# Nanobody designs against an Xre/MbcA/ParS-like antitoxin domain

The binder covers a mostly helical surface of its target, an antitoxin Xre/MbcA/ParS-like toxin-binding domain-containing protein from Gammaproteobacteria. This surface draws on both ends of the chain and its middle, mixing aromatic, aliphatic and charged side chains.

Target sequence: MDIETWNKYVDCFRKEFDSCDFKDELINVCGGYDDVACAVFFHTRSNAIKWMNSKLPALENKIPRQEIDNGNIISVRKVILRMPC

Starting binder, a 122-residue nanobody (VHH): EVQVVESGGGLVQPGGSLRLSCAASGFSGSVRILLLGWYRQAPGNQHERVAIIFKNGRTDYPDSVKGRFTISRDNAKNTGYLQMNSLKSEDTAVYYCATFTLDSDDDLYGYWGQGTQVTVSS

Here is the predicted structure of the unmutated complex.
Amino acid sequence: MDIETWNKYVDCFRKEFDSCDFKDELINVCGGYDDVACAVFFHTRSNAIKWMNSKLPALENKIPRQEIDNGNIISVRKVILRMPC
Amino acid sequence: EVQVVESGGGLVQPGGSLRLSCAASGFSGSVRILLLGWYRQAPGNQHERVAIIFKNGRTDYPDSVKGRFTISRDNAKNTGYLQMNSLKSEDTAVYYCATFTLDSDDDLYGYWGQGTQVTVSS
């Protein structure tokens, strides 16, 4: 995964993320990765924190927050890219 | 080789309309265009996003063009369009099409065209 391309893609959602009422909380749940927070908010809206803390079949029943803490942020970014938009 | 090619630019009077086209081709294998966007750059400025459209048809526009510009896409042809109405001199720029695509391994790629000039002048 090329991080520069990922960041350009996520920048398409930045304006919408600025309207998020729980922006700081979501960034913290994402391990400080505001790019992940921005993308998750776009796709899940009010469910973003729950999504980050839920076991996901698309992530082999792993929890996105725990995968970030374990150094597997690329896997989390790829799952986000597979979400319907 | 993947190519993104814009067309439809030109000279138009203030208040006029133009329709830009964006053709994406040359993909090897199965790909999904997640997002097609139109960006513009006037001399001395950075790129400004003016429209995006997602695979499911959802769109977004900055306030500077909202209500005047309409983006659309034809997924079967890997083609995007930008209908620009009520054009102003401030819309004068080179307009670029960009795509963000997933390949079969869910790797993300960005492709950017050469641009088409739009000039709004009396």

Numbering runs sequentially along each chain, without an antibody scheme. All structures and binding changes here are computed predictions, unconfirmed by measurement. Each design is built on and compared with the incumbent, the best design so far.

## 1. F54D and S104E

With F54D and S104E, binding is expected to decrease relative to the incumbent. In CDR2, binder Phe54 rests against target Phe13, Phe42 and Cys85, whereas aspartate only grazes Cys85. Binder Arg58 also loses its salt bridge to target Glu16. Position 104 has no stable contact either way, so charge in a nonpolar site is the likelier cause, though this pair does not isolate it.

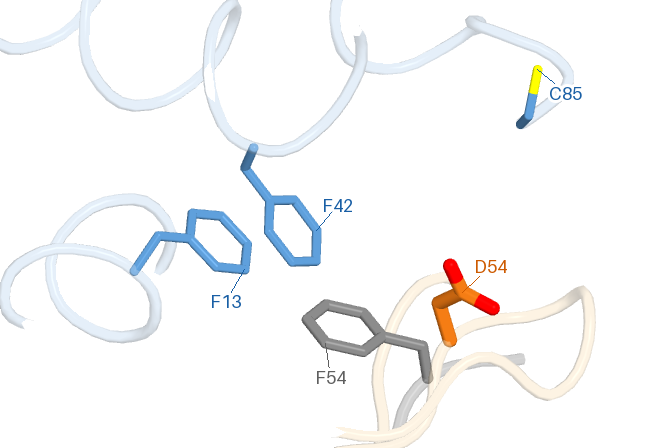
F54D beside target Phe13, Phe42 and Cys85, with the old side chain gray, the new one orange and target residues blue. Dashes in these pictures mark polar contacts in a single prediction; the text counts only contacts that most of the models share.

## 2. L35F and D106W

As a result of L35F and D106W, predicted affinity decreases. Binder Leu35, in CDR1, lies against target Tyr9 and Cys12, while Asp106, in CDR3, forms a salt bridge with target Arg82. The larger rings may be hard to accommodate, but the variant cannot be placed reliably, so its contacts are unknown.

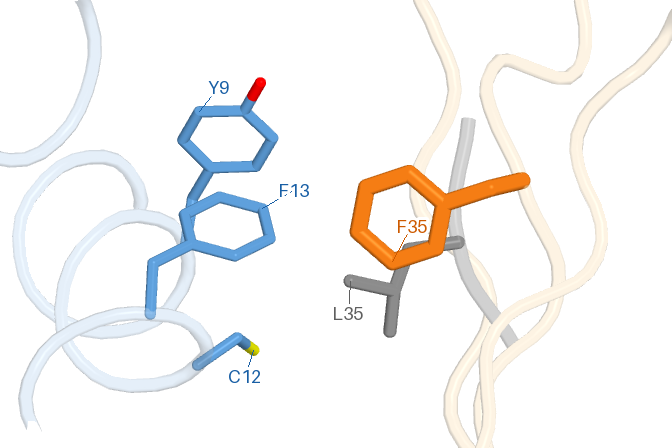
L35F with target Tyr9, Cys12 and Phe13.

## 3. D106Y

D106Y makes predicted binding about the same, and the incumbent stays. Tyrosine gives up the salt bridge to target Arg82 but still leans against that residue. Aromatic rings pair well with arginine, which may offset the lost charge attraction.

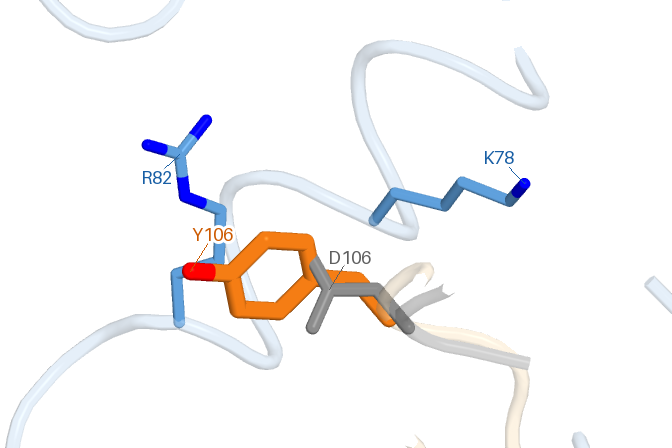
D106Y near target Lys78 and Arg82.

## 4. N56L and L108E

Once N56L and L108E are introduced, binding is expected to fall sharply. Binder Asn56 hydrogen-bonds to the backbone of target Cys85, and binder Leu108 nestles among target Thr5, Trp6, Tyr9 and Leu81. No dependable arrangement emerges for the variant. Burying glutamate there would plausibly be costly, but N56L may share the blame.

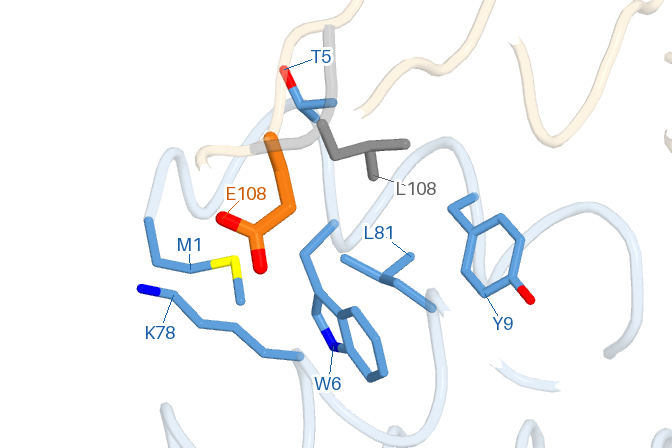
L108E among target Thr5, Trp6, Tyr9 and Leu81.

## 5. L34M

After L34M, predicted affinity holds. Methionine keeps leucine's contact with target Tyr9 and also reaches Leu81, while binder Tyr61 gains a backbone hydrogen bond to target Lys15. These additions bring no evident benefit, and the replacement is not kept.

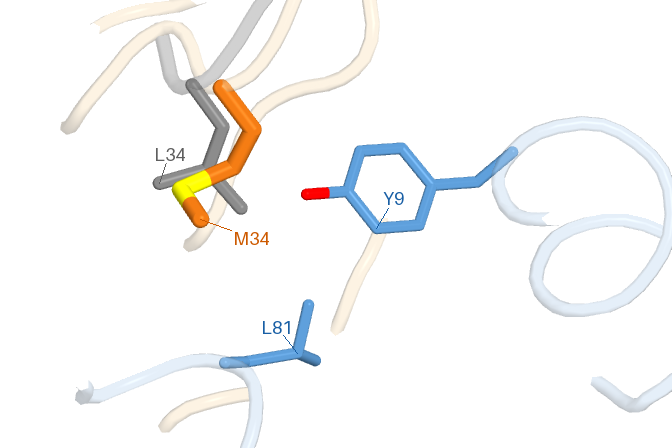
L34M beside target Tyr9 and Leu81.

## 6. K55R and D60L

K55R and D60L make predicted binding stronger, and both enter the new incumbent. Neither original CDR2 residue engages the target steadily. Now Arg55 brushes target Cys85, Leu60 settles against target Phe13 and Glu16, and binder Phe100 picks up target Cys12. Leucine plausibly extends the nonpolar interface while removing a negative charge near Glu16, although the two replacements are not separated here.

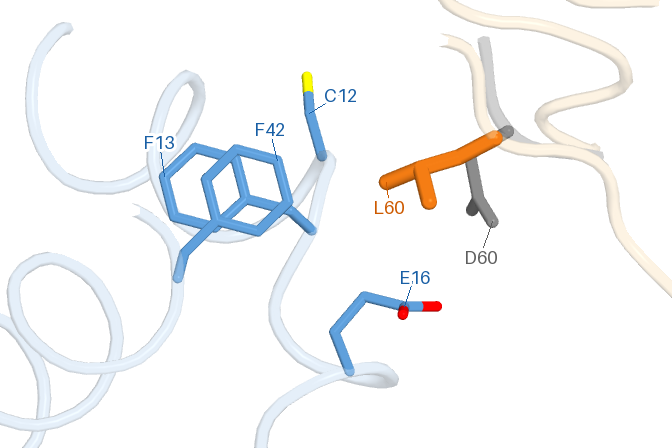
D60L with target Cys12, Phe13, Glu16 and Phe42.

## 7. L35I and D105S

With L35I and D105S, binding is expected to stay level with the incumbent, so neither is retained. Ile35 keeps target Tyr9 and Cys12 and adds Phe13, but binder Leu34, Arg49 and Leu60 each lose some packing, perhaps cancelling the gain. Position 105 only skims target Lys78 with either side chain.

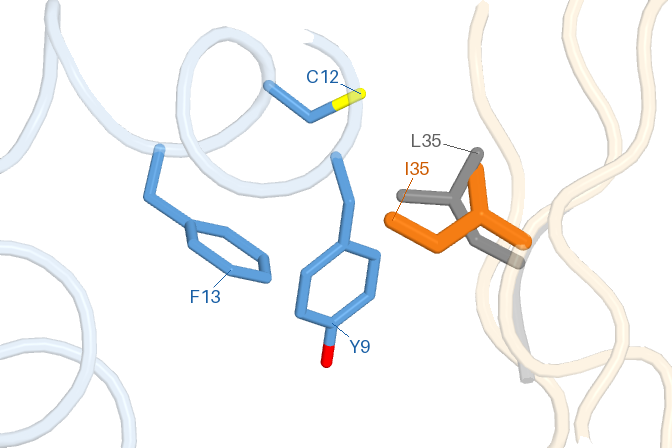
L35I next to target Tyr9, Cys12 and Phe13.

## 8. F54Y and L60R

As a result of F54Y and L60R, predicted affinity drops steeply. Tyr54 keeps target Phe13 and Phe42, loses Cys85 and hydrogen-bonds to the Cys12 backbone. Arg60 forms a salt bridge with target Glu16 but leaves Phe13, and binder Arg49 and Phe100 both stop packing against target Cys12. The new polar bonds apparently cannot repay the lost nonpolar contact and the cost of shedding water.

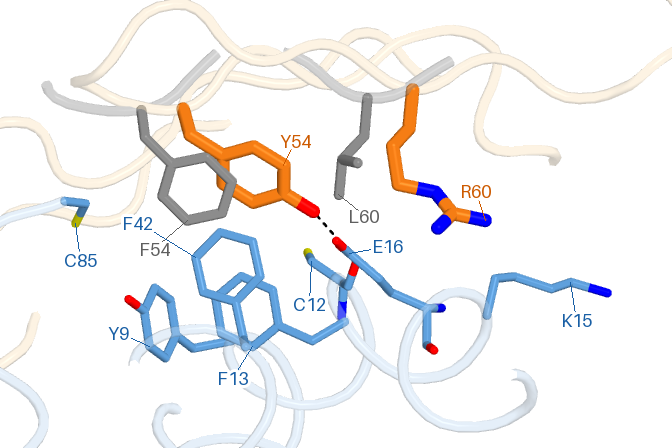
F54Y and L60R facing target Cys12, Phe13, Glu16, Phe42 and Cys85.

## 9. F54I

F54I makes little difference to predicted binding and is not adopted. Isoleucine retains target Phe42 but gives up Phe13 and Cys85, while binder Leu35 gains Phe13. The result suggests that nonpolar character matters more at position 54 than an aromatic ring.

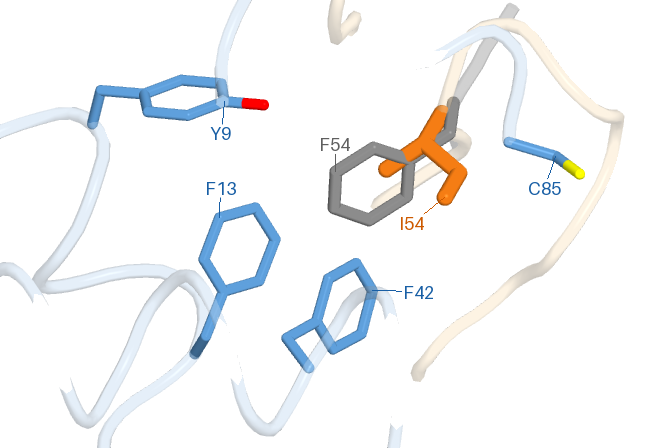
F54I with target Tyr9, Phe13, Phe42 and Cys85.

## 10. L60V

Once L60V is introduced, binding is expected to decrease. Leucine reaches target Phe13 and Glu16, whereas the shorter valine makes no lasting contact. Being nonpolar seems insufficient without reach, which supports a role for Leu60 in design 6.

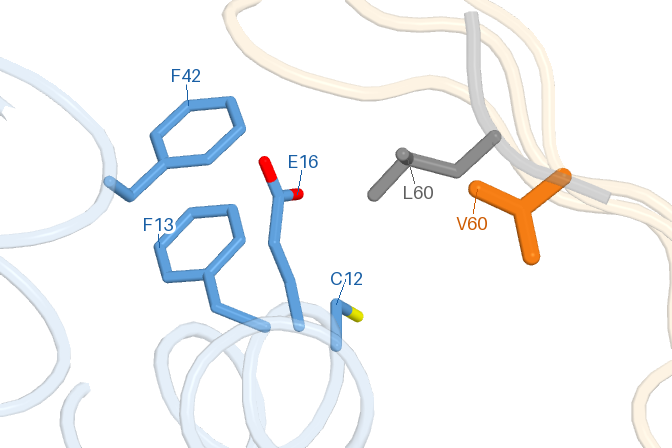
L60V opposite target Cys12, Phe13, Glu16 and Phe42.

## 11. L102V

As a result of L102V, predicted affinity increases, and the replacement joins K55R and D60L in the incumbent. Both side chains sit against target Leu81, so the contacts do not explain the gain. The smaller, beta-branched valine might suit the conformation of CDR3 better.

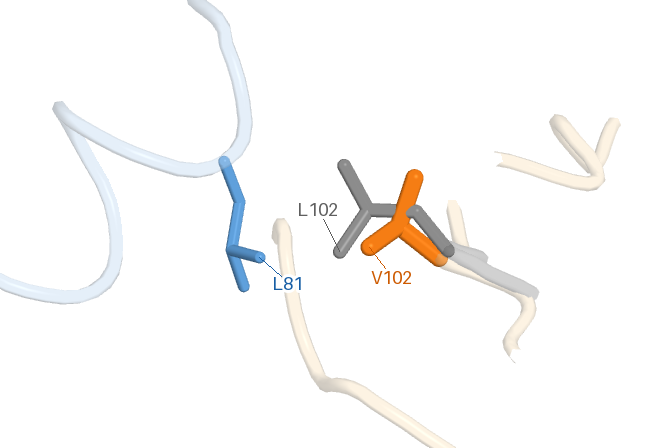
L102V beside target Leu81.

## 12. S30G and S104E

S30G and S104E leave predicted binding essentially unchanged, and neither is kept. These CDR1 and CDR3 positions have no persistent target contact before or after, which fits their indifference to replacement.

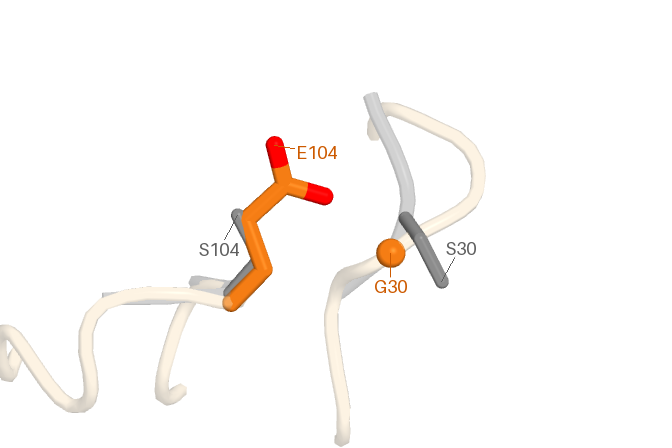
S30G and S104E, with no target residue near enough to draw.

## 13. D106G

With D106G, binding is expected to weaken. Binder Asp106 lies against target Lys78 and Arg82, forming a salt bridge with the latter, while glycine merely brushes target Met1, Lys78 and Leu81. Since tyrosine is tolerated in design 3, the penalty probably reflects losing packing and charge together.

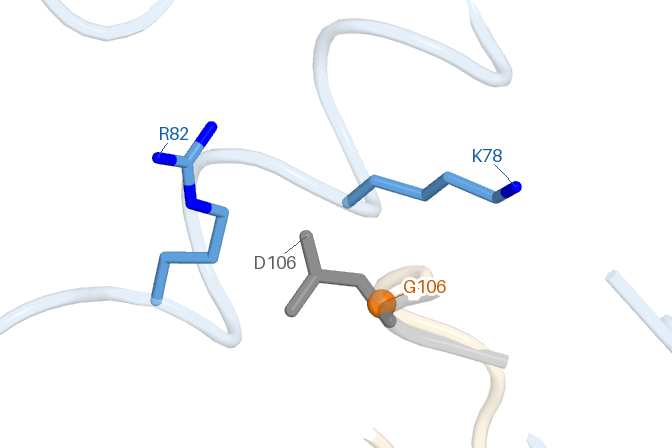
D106G near target Lys78 and Arg82.

## 14. F54D

As a result of F54D alone, predicted affinity decreases greatly. Packing against target Phe13, Phe42 and Cys85 dwindles to a glancing contact with Phe42. Binder Arg58 loses its salt bridge to target Glu16, and binder Leu60 loses target Phe13. Binder Leu35 and Ile52 now reach that ring, but apparently cannot compensate for a short, charged residue in a hydrophobic site.

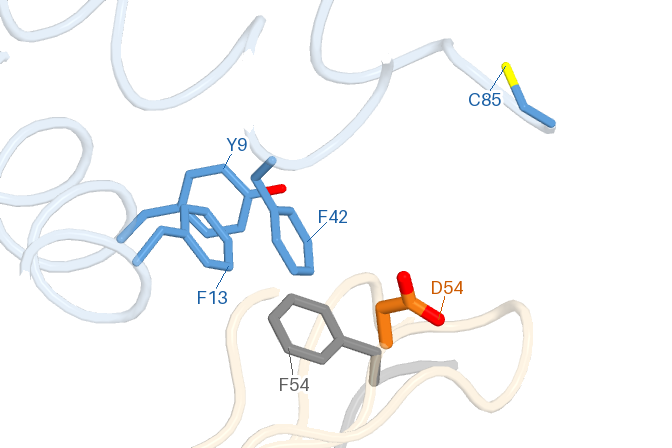
F54D with target Tyr9, Phe13, Phe42 and Cys85.

## 15. D106L and L108M

D106L and L108M make predicted binding much weaker. Leu106 still meets target Lys78 and Arg82 but lacks the salt bridge, Met108 keeps target Thr5, Trp6, Tyr9 and Leu81, and binder Phe100 loses target Cys12. These modest changes do not explain so large a drop. Leucine may suit the basic patch poorly, or flexible methionine may fit less snugly.

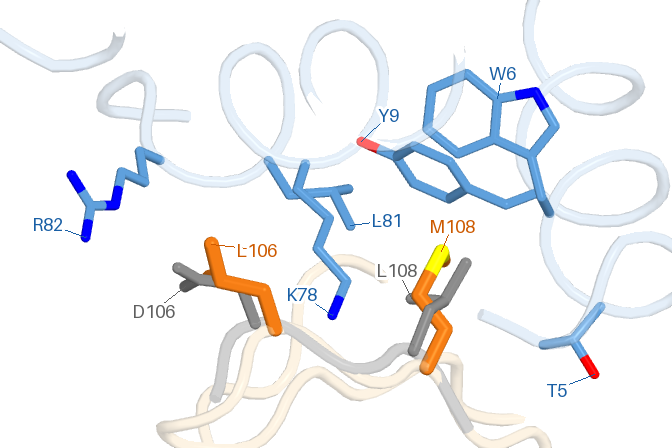
D106L and L108M with target Thr5, Trp6, Tyr9, Lys78, Leu81 and Arg82.

## 16. S30G

With S30G alone, binding is expected to stay level, and the incumbent stands. As in design 12, neither serine nor glycine holds on to the target. Binder Leu60 gains contact with target Phe42, to no apparent effect.

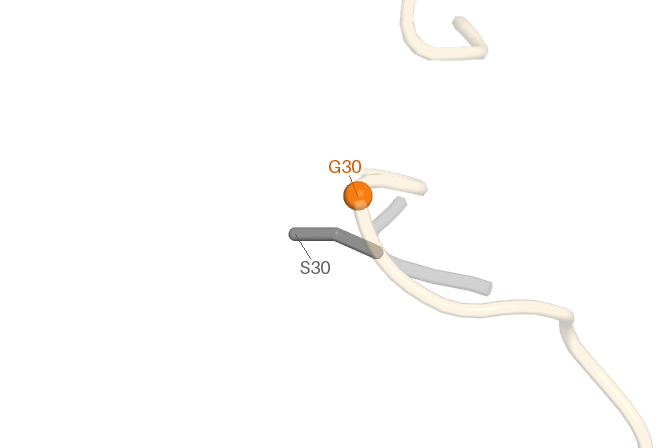
S30G, with no target residue within drawing range.

## 17. D105Y and D106G

Following D105Y and D106G, predicted affinity decreases. The incumbent's Asp105 makes a backbone hydrogen bond to target Lys78, which tyrosine only grazes. Gly106 again forfeits the packing and the salt bridge to target Arg82. The outcome resembles D106G alone, so tyrosine offers no evident rescue.

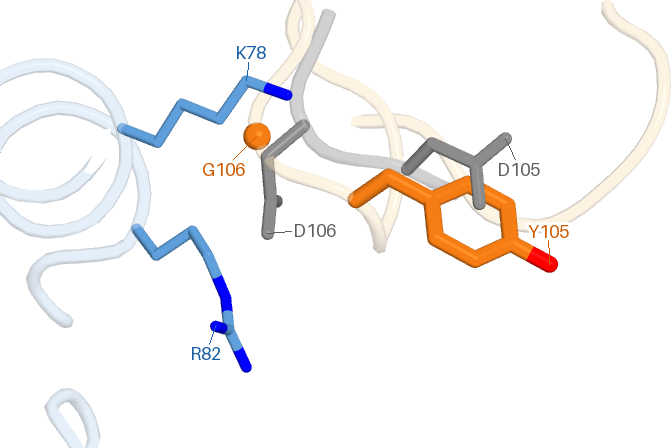
D105Y and D106G beside target Lys78 and Arg82.

## 18. F54D and D106G

F54D and D106G make predicted binding weaker. Asp54 scarcely meets target Phe42, Gly106 makes only faint contacts, and the salt bridges to target Glu16 and Arg82 disappear. The decline is nevertheless smaller than with F54D alone, a difference the contacts leave unexplained.

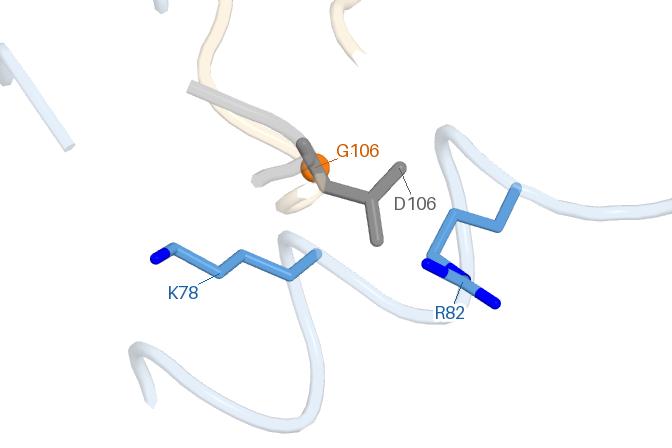
D106G with target Lys78 and Arg82.

## 19. R32F and L34V

Once R32F and L34V are introduced in CDR1, binding is expected to match the incumbent, which stays. Phe32 rests on target Arg82, which binder Arg32 only skims, while Val34 keeps target Tyr9 but loses Leu81. Binder Asp103 gains a backbone hydrogen bond to target Arg82, and binder Arg58 loses its salt bridge to target Glu16. Gains and losses seem to balance.

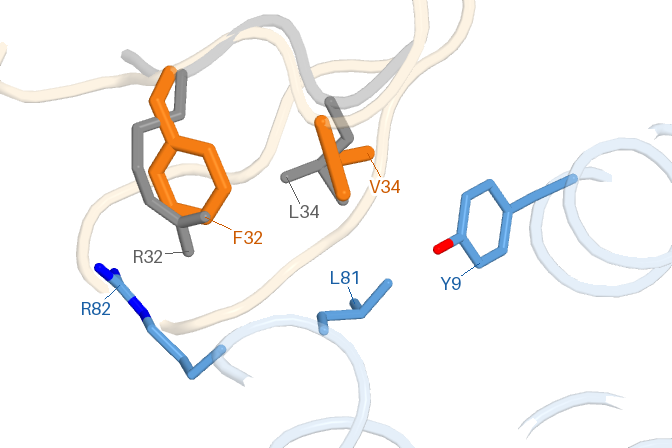
R32F and L34V with target Tyr9, Leu81 and Arg82.

## The best design and what the target wants

The best design carries K55R, D60L and L102V. It is predicted to bind far better than the starting nanobody, with moderate confidence in the modelled interface.

Final sequence: EVQVVESGGGLVQPGGSLRLSCAASGFSGSVRILLLGWYRQAPGNQHERVAIIFRNGRTLYPDSVKGRFTISRDNAKNTGYLQMNSLKSEDTAVYYCATFTVDSDDDLYGYWGQGTQVTVSS

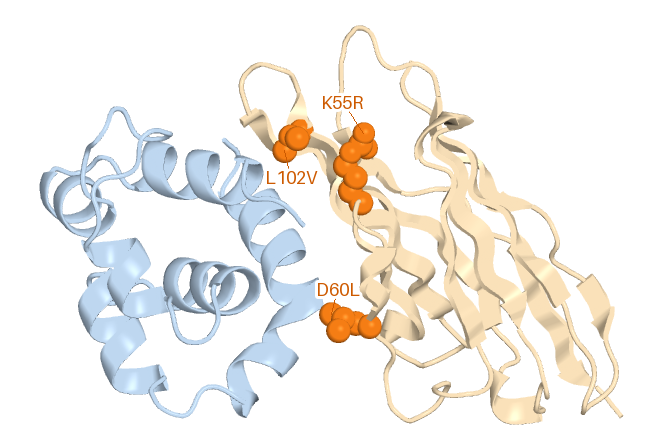
The final complex, with the target pale blue, the binder pale orange and side chains that differ from the start as orange spheres.

The predictions favor nonpolar coverage of the target's aromatic residues. Around target Phe13 and Phe42, that means phenylalanine or isoleucine at binder position 54 and leucine's reach at 60. Binder Leu34, Leu35, Phe100 and Leu108 surround target Tyr9, with some aliphatic variation tolerated at 34 and 35. Against target Leu81, valine is favored over leucine at binder position 102.

Polar contacts complete the modelled interface: binder Asn56 hydrogen-bonds to target Cys85, and binder Arg58, Asp106 and Asp107 pair with target Glu16, Arg82 and Lys78, respectively. Binder position 106 also accepts tyrosine, while 30 and 104 appear permissive.

The predictions argue against aspartate at binder position 54, valine at 60 and glycine at 106. They also disfavor L35F with D106W and, strongly, N56L with L108E, F54Y with L60R, and D106L with L108M, although the responsible replacement in each pair remains unresolved.